# Reshaping a minibinder against a bacterial Aha1-like protein

The target was a bacterial protein containing an Activator of Hsp90 ATPase homologue 1/2-like C-terminal domain, and the sequence used may represent just one domain.

Target sequence: MTKPSFVYVTYIASTPDKVWNALTSEEFTEKYFFGRRIQSDWNEGSDVTFLRERDELDVYGKVLISEPYKRLSYTWFHADEKPQREEASIVTFELQQLEDTVKLTLKHENVAEGDIVDKENTFEGLNNGWPAIISNMKSLLETGKTLPAVVV

The starting design was a 69-residue minibinder: SRNYFGYSGLTDAENEAENEGFRFYMSGNTDIAELERIIARAKAVVKSDAMARTIRFLERVLAALRAAQ

Here is the predicted structure of the unmutated complex.
Amino acid sequence: MTKPSFVYVTYIASTPDKVWNALTSEEFTEKYFFGRRIQSDWNEGSDVTFLRERDELDVYGKVLISEPYKRLSYTWFHADEKPQREEASIVTFELQQLEDTVKLTLKHENVAEGDIVDKENTFEGLNNGWPAIISNMKSLLETGKTLPAVVV
Amino acid sequence: SRNYFGYSGLTDAENEAENEGFRFYMSGNTDIAELERIIARAKAVVKSDAMARTIRFLERVLAALRAAQ
Repeated sequence: MTKPSFVYVTYIASTPDKVWNALTSEEFTEKYFFGRRIQSDWNEGSDVTFLRERDELDVYGKVLISEPYKRLSYTWFHADEKPQREEASIVTFELQQLEDTVKLTLKHENVAEGDIVDKENTFEGLNNGWPAIISNMKSLLETGKTLPAVVV
Repeated sequence: SRNYFGYSGLTDAENEAENEGFRFYMSGNTDIAELERIIARAKAVVKSDAMARTIRFLERVLAALRAAQ
């Protein structure tokens, strides 16, 4: 049985270098990624970690591909998942410049069925979280501000 | 409850300073004197680690602009 994948495509009025910085700089990810600081030196084979407030580990993985301004890929394990799954899921971002717009393609592959949450009005599950995160990042890149706060 | 699109650890003054800094950067503005003033205002209100990280980012932007002169 083929494991599911999630694909999300959006278009951002920005430049590839700014989109890349938003994906790779904790100062940016802290603003748009539900408060997570994503840290790595972004060399292939290096660790990548997602830290919550108070430096608690949320997600960890290793960089698979790092082609600046073009393509970023890394493995993904949830630190709190017990027992830990045997195979990582894989996140890939592709950036394609289209004049004054960047086409951003996110693929999250090799995910489990439980990673997908079919429920309205939630940010739980990769299928609800990623669109929210990427929409927030798009707002930050285009206007300098994240979307208005939503308290759930 | 959770705050899903905003970072809840900033004071109002910090949030305004952060917005000012990110608007400068995202617009591609190269005015060194303006960025210096933005950084100074941010330093005057900083109370959180998140704002301190933003200031360091803006200082890196400033260094790059100065190097390009």

The site on the target combined a hydrophobic patch (Phe28, Leu140 and Leu141), a charged helical surface (Glu27, Glu30 and Lys31), and a nonpolar region around Phe34 and Phe123, beside the strand running from Val150 to Val152. The binder met it with its first and third helices, a short N-terminal strand and the following loop. All structures and binding outcomes here were computed, and none has been checked by experiment.

## 1. R2L/Y4M

The R2L/Y4M variant was predicted to bind about as well as the start, which remained the working design. In the binder's loop, Met4 kept the tyrosine's contacts with target Phe34, Phe123 and Val152 and its backbone hydrogen bond to Val150, suggesting that a flexible nonpolar chain could replace the ring. Leu2 lost the backbone bond to target Val152, while binder Asn3 gained contact with target Ala149.

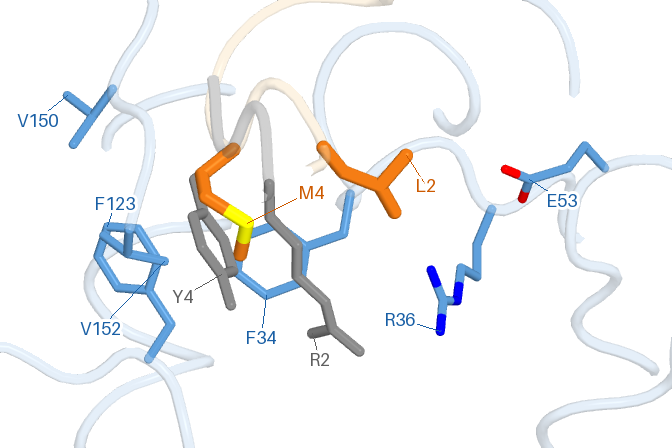
Y4M and R2L near target Phe34, Phe123, Val150 and Val152, with old side chains in gray, new ones in orange and target residues in blue. Each close-up shows one of several predicted models, with close polar atoms joined by dashes; only those that persist from model to model count as bonds in the text.

## 2. Y7R/F57Y

For Y7R/F57Y, the computed verdict was neutral, and neither change was kept. Loop residue Tyr7 had hydrogen-bonded to target Glu30. Arginine formed a salt bridge there but also approached target Lys31, so attraction and repulsion may have cancelled. On the binder's third helix, Tyr57 preserved the ring's packing against target Glu27 and Phe28 and added a hydrogen bond to Asn21.

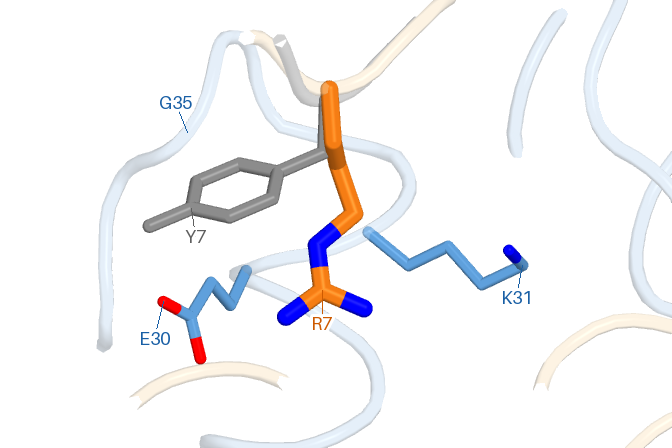
Y7R beside target Glu30, Lys31 and Gly35.

## 3. R2L/F22S

All told, the R2L/F22S variant was predicted to bind far more weakly, and it could not be placed reliably on the target. Phe22, on the binder's first helix, had rested against target Phe28, Lys31 and Leu140, a surface that a small, polar serine could hardly cover. Since R2L had been tolerated alongside Y4M, losing this ring was the likelier cause.

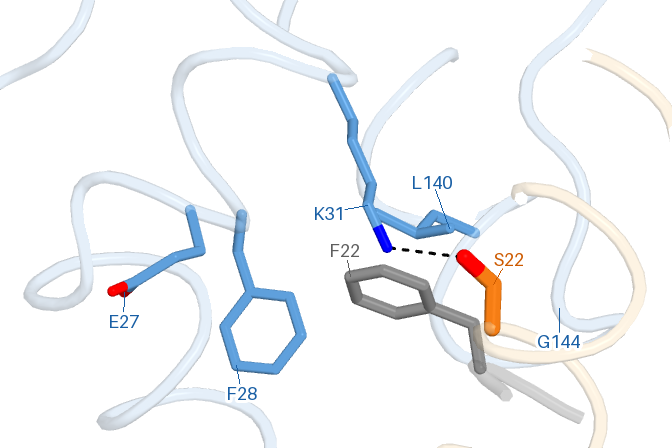
F22S with target Phe28, Lys31 and Leu140.

## 4. E18Y/R60Y

With E18Y/R60Y, the binder was expected to be much poorer than the working design, and no dependable complex emerged. Binder Glu18 had formed a salt bridge with target Lys31, and binder Arg60 with target Glu27. Uncharged tyrosines could preserve neither pairing, although the cost could not be divided between the changes.

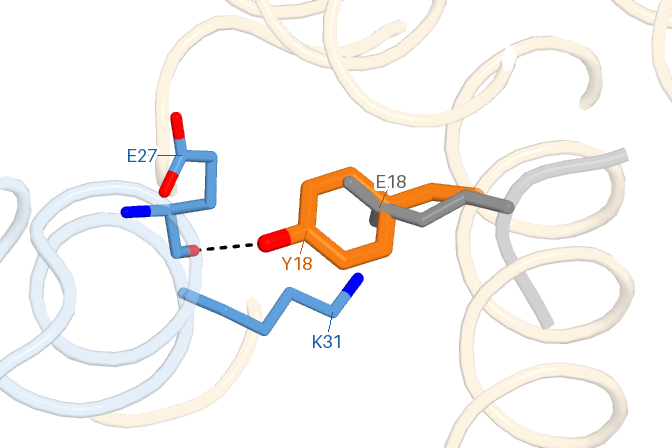
E18Y near target Glu27 and Lys31.

## 5. F5I/M26R

Our calculations indicated that F5I/M26R strongly disfavored complex formation, leaving the binder's position uncertain. Its Phe5 had nestled among target Phe123, Ala132, Asn136, Leu147 and Val150, and its Met26 had covered target Phe28, Leu140 and Leu141. Isoleucine may have underfilled the pocket, while arginine brought a charge to a greasy patch. Either could have been responsible.

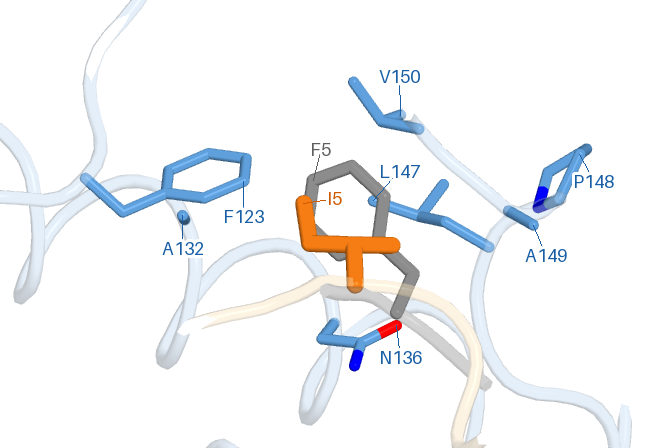
F5I among target Phe123, Ala132, Asn136, Leu147 and Val150.

## 6. Y4F/A50L

The Y4F/A50L variant was predicted to be a much weaker binder, with no trustworthy bound arrangement. The old contacts did not readily explain this, as phenylalanine retained the ring that had lain against target Phe34, Phe123 and Val152, and methionine had managed without a hydroxyl. Ala50, on the binder's third helix, had only grazed target Glu30. Leucine may have crowded that spot, but it was not tested alone.

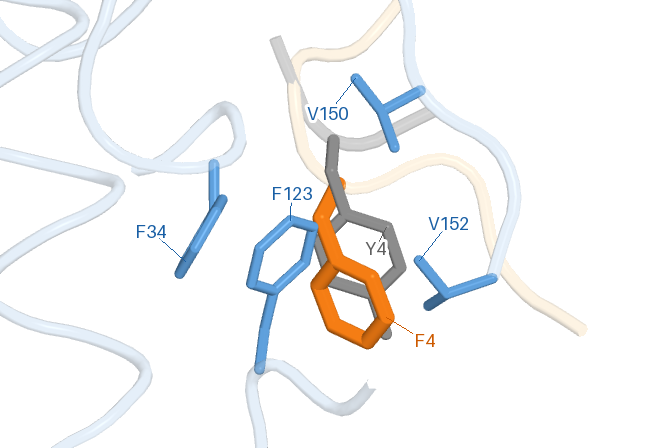
Y4F with target Phe34, Phe123, Val150 and Val152.

## 7. N3V/N15R

For N3V/N15R, the computed verdict was a large gain, and this became the working design. Binder Asn3 had only brushed the target, whereas Val3 packed against target Phe34 and Phe123 and made a backbone hydrogen bond to Val150. Those roles had belonged to binder Tyr4, which now lay against target Ala149, and binder Ser1 now paired with target Val152.

The strand had apparently slipped by one residue, plausibly because valine favors extended backbones and suits aromatic neighbors. Some contacts were given up, including those of binder Phe5 with target Ala132. Arg15 on the first helix, like the asparagine before it, made no lasting target contact. The structure therefore pointed toward valine, though neither change was isolated.

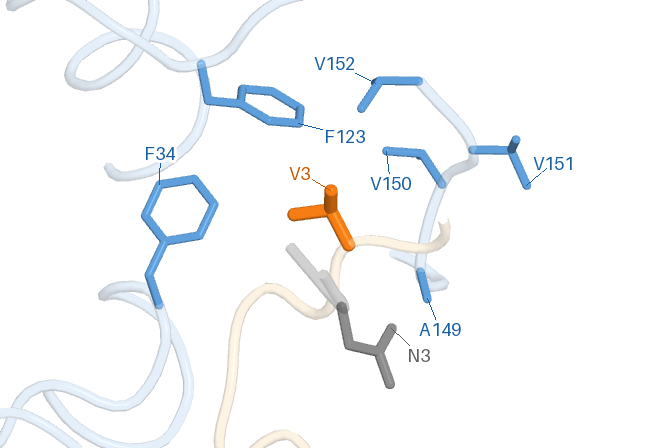
N3V alongside target Phe34, Phe123 and Ala149 through Val152.

## 8. G6K/S8Q

All told, G6K/S8Q was predicted to bind more weakly than the new working design. In the binder's loop, Ser8 had hydrogen-bonded to target Glu53 through both backbone and side chain. Gln8 lost those bonds, and Lys6 added little contact. Binder Phe5 also lost its backbone bond to target Phe33, so the larger residues may have distorted a loop that relied on glycine's flexibility or serine's short reach.

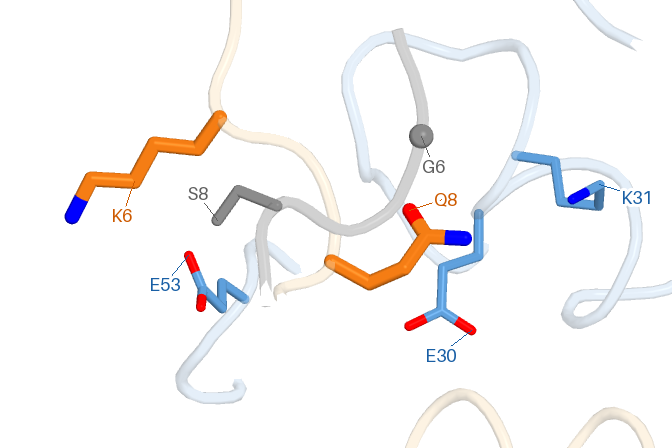
G6K and S8Q near target Glu30, Lys31 and Glu53, with the old binder laid onto the new pose.

## 9. R23L/R60Y

With R23L/R60Y, the binder was expected to be far poorer. Position 23 on its first helix only skimmed target Thr143 and Gly144 with either side chain. Tyr60, however, gave up the salt bridge to target Glu27 and found no stable replacement. That looked the likelier cause, although binder Val3 also lost contact with target Phe34.

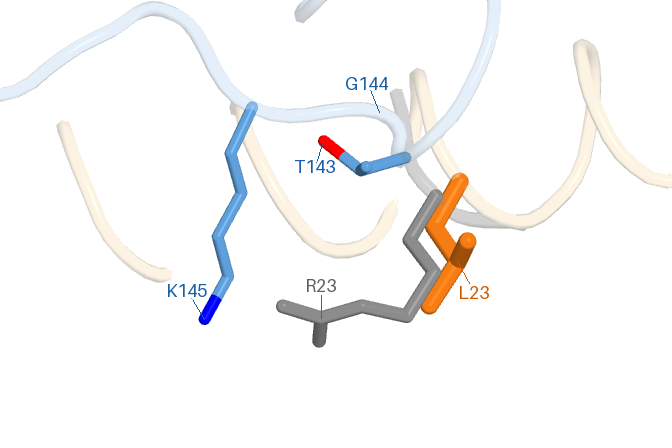
R23L beside target Thr143, Gly144 and Lys145.

## 10. Y25H/R53I

Our calculations indicated that Y25H/R53I strongly disfavored binding, and they gave no reliable placement. Binder Tyr25 had leaned on target Phe28, while Arg53 on the third helix had paired with target Glu30 despite the nearby positive charge of target Arg37. Isoleucine removed that repulsion along with the salt bridge, and histidine offered a smaller, more polar ring. Their effects could not be separated.

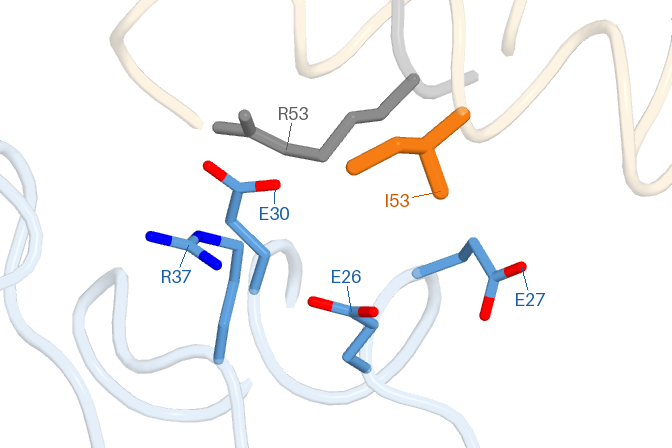
R53I with target Glu26, Glu27, Glu30 and Arg37.

## 11. F5W

The F5W variant was predicted to be a stronger binder and was carried forward together with N3V/N15R. Trp5 kept the loop's backbone bonds to target Phe33 and Phe34 and most of the phenylalanine's packing, while extending to target Ala132 and Thr146. It also hydrogen-bonded to the target backbone at Leu147 and Pro148. The indole probably suited this pocket because it filled more space and offered an NH donor, which phenylalanine lacks.

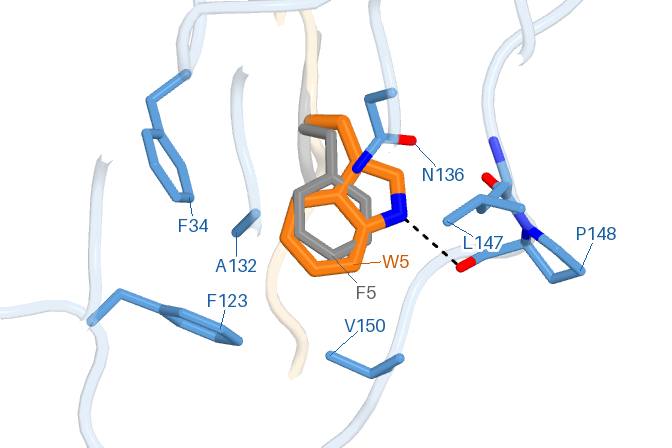
F5W among target Phe34, Phe123, Ala132, Asn136, Leu147, Pro148 and Val150.

## 12. Y4R

For Y4R, the computed verdict was a large loss. Binder Tyr4 had rested on target Ala149, whereas arginine merely grazed target Phe34. Backbone bonds from binder Trp5 to target Phe33 and from binder Met26 to target Lys18 also disappeared. Methionine had been tolerated here before the strand shifted, so the position may have needed an uncharged packing group to steady the loop, though not necessarily a ring.

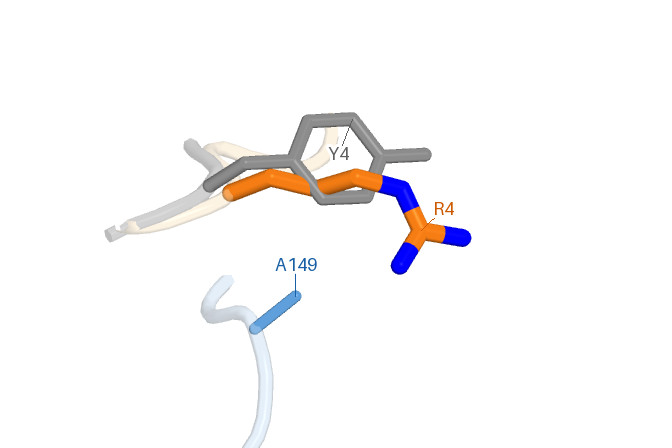
Y4R next to target Ala149.

## 13. V3F/S8K

All told, V3F/S8K was predicted to bind far more weakly, and the binder shifted on the target. Phe3 left the valine's place by target Phe34 and Phe123 for a surface including Trp76, His78 and His108, and strand pairing with target Val150 and Val152 was lost. Lys8 kept only the backbone bond to target Glu53. The ring may have been too bulky for the valine's niche, though the lysine could have contributed.

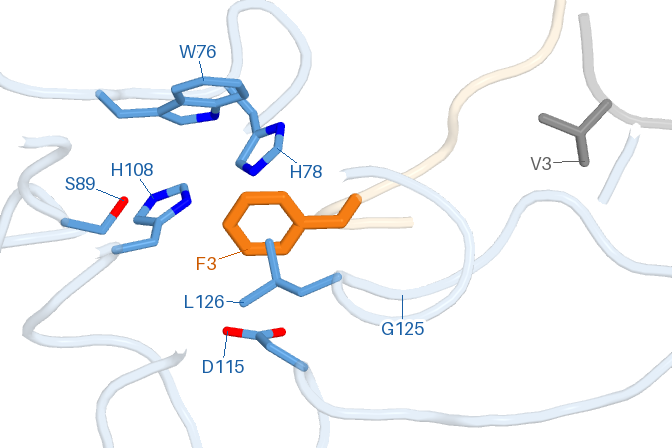
V3F near target Trp76, His78, His108, Gly125 and Leu126, with the old binder laid onto the new pose.

## 14. E18D/R60H

With E18D/R60H, the binder was expected to be much poorer than the working design. Asp18 retained the salt bridge to target Lys31 but lost the longer glutamate's packing against it. His60, shorter than arginine and mostly uncharged, no longer engaged target Glu27. Reach as well as charge may therefore have mattered along this surface.

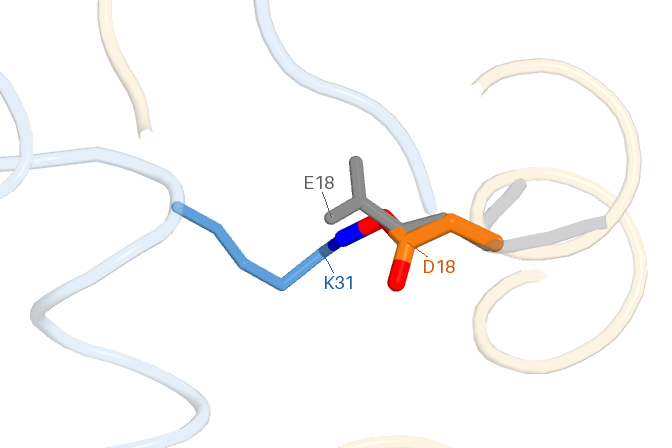
E18D beside target Lys31.

## 15. M26I/R60N

Our calculations indicated that M26I/R60N strongly disfavored complex formation. Binder Met26 had reached target Phe28 and Leu140, but the shorter, branched isoleucine touched only Leu141, Thr143 and Gly144 and lost the backbone bond to target Lys18. Asn60 could not maintain the salt bridge to target Glu27. Every variant replacing Arg60 had fared badly, though always with a second change present.

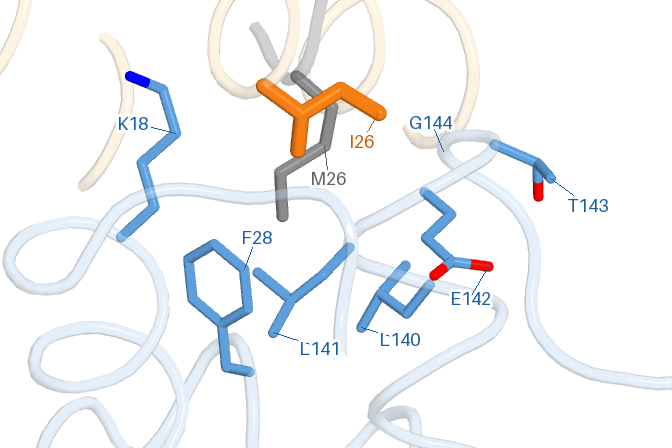
M26I with target Lys18, Phe28 and Leu140 through Gly144.

## 16. Y7A

The Y7A variant was predicted to bind much like the working design and was not adopted. Alanine gave up the tyrosine's packing against target Glu30 and Glu53 but kept the backbone hydrogen bond to Glu30. Together with the earlier tolerance of arginine, this suggested that the side chain at binder position 7 contributed little.

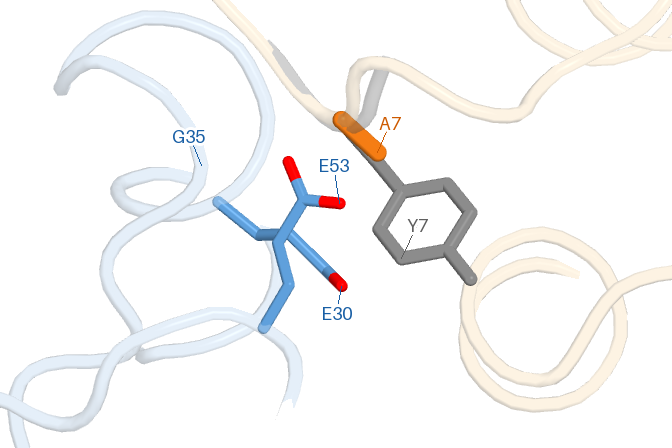
Y7A near target Glu30, Gly35 and Glu53.

## 17. M26H

For M26H, the computed verdict was a large loss. Histidine still touched target Phe28, Leu140 and Leu141 and kept the backbone bond to Lys18, losing only Gly144, while binder Trp5 gained a backbone bond to target Gly35. These contacts did not explain so large a drop. A rigid, polar imidazole may have been costlier to bury here than a pliable methionine.

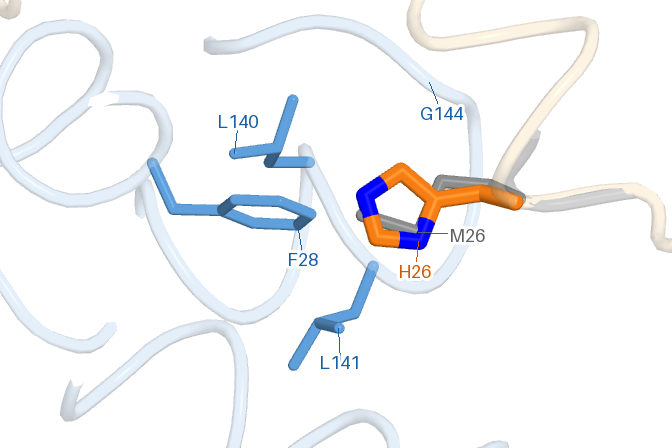
M26H against target Phe28, Leu140, Leu141 and Gly144.

## 18. T54I

All told, the T54I variant was predicted to bind more weakly. Thr54, on the binder's third helix, had hydrogen-bonded to target Lys31. Isoleucine has no hydroxyl and instead leaned on target Glu27. Trading a polar partner for hydrocarbon was probably a poor exchange among these charged residues.

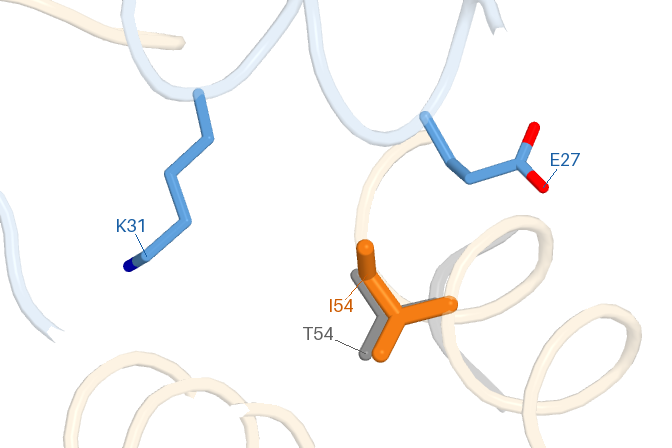
T54I with target Glu27 and Lys31.

## 19. F57R

With F57R, the binder was expected to be far poorer. Its Phe57 had covered target Glu27 and Phe28, whereas arginine touched only Glu27 and formed no salt bridge. Binder Phe22 also lost contact with target Gly144, and binder Met26 with target Leu140. Since tyrosine had been tolerated, an aromatic ring here seemed to support the hydrophobic cluster around target Phe28.

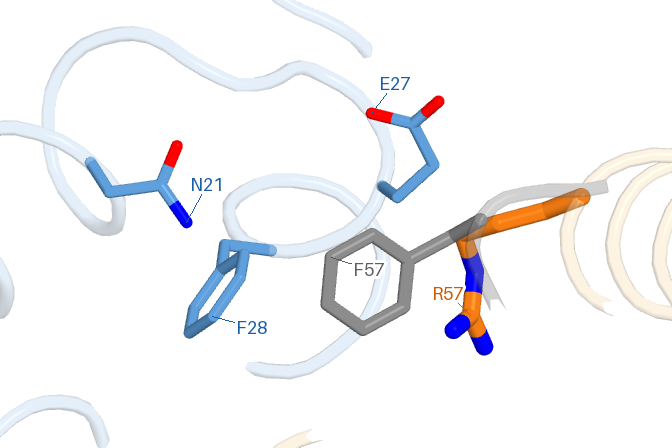
F57R near target Asn21, Glu27 and Phe28.

## The resulting design and what this target wants

The best design was variant 11, carrying N3V/F5W/N15R. It was predicted to bind far better than the start, with a confidently modelled interface.

Final sequence: SRVYWGYSGLTDAEREAENEGFRFYMSGNTDIAELERIIARAKAVVKSDAMARTIRFLERVLAALRAAQ

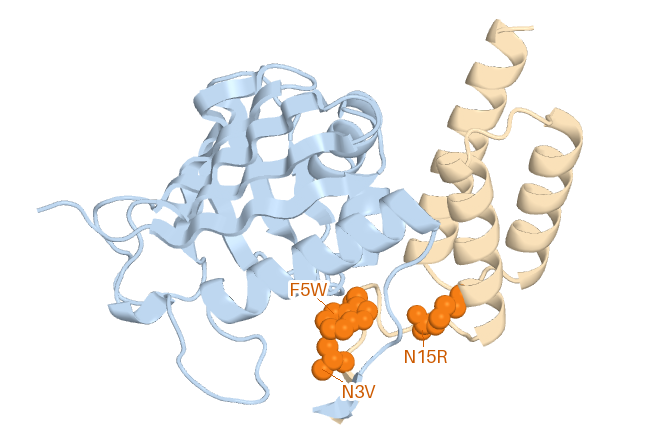
The final complex, with the target in pale blue, the binder in pale orange and the side chains changed by N3V/F5W/N15R as orange spheres.

At the binder's N-terminus, the predictions favored a strand paired with target Val150 and Val152, with a compact nonpolar residue such as valine at position 3 and an uncharged packing residue at 4. The clearest single improvement was tryptophan at 5, which combined bulk with hydrogen bonding to the target backbone. Binder position 7 was permissive, while Gly6 and Ser8 seemed best left small.

On the binder's helices, the predictions favored covering the target's Phe28 and Leu140 patch with aromatic rings at 22, 25 and 57 and a flexible, nonpolar methionine at 26. Beside that patch they favored complementary polar groups: binder Glu18 and Thr54 for target Lys31, binder Arg53 for target Glu30, and binder Arg60 for target Glu27. Among these helical positions, only 26, 54 and 57 were tested alone, so the other preferences were less certain. The changes to avoid, by these predictions, were those that put polar or charged groups on the hydrophobic patch, removed the surrounding salt bridges and hydrogen bonds, or disturbed the backbone pairing of the strand and loop.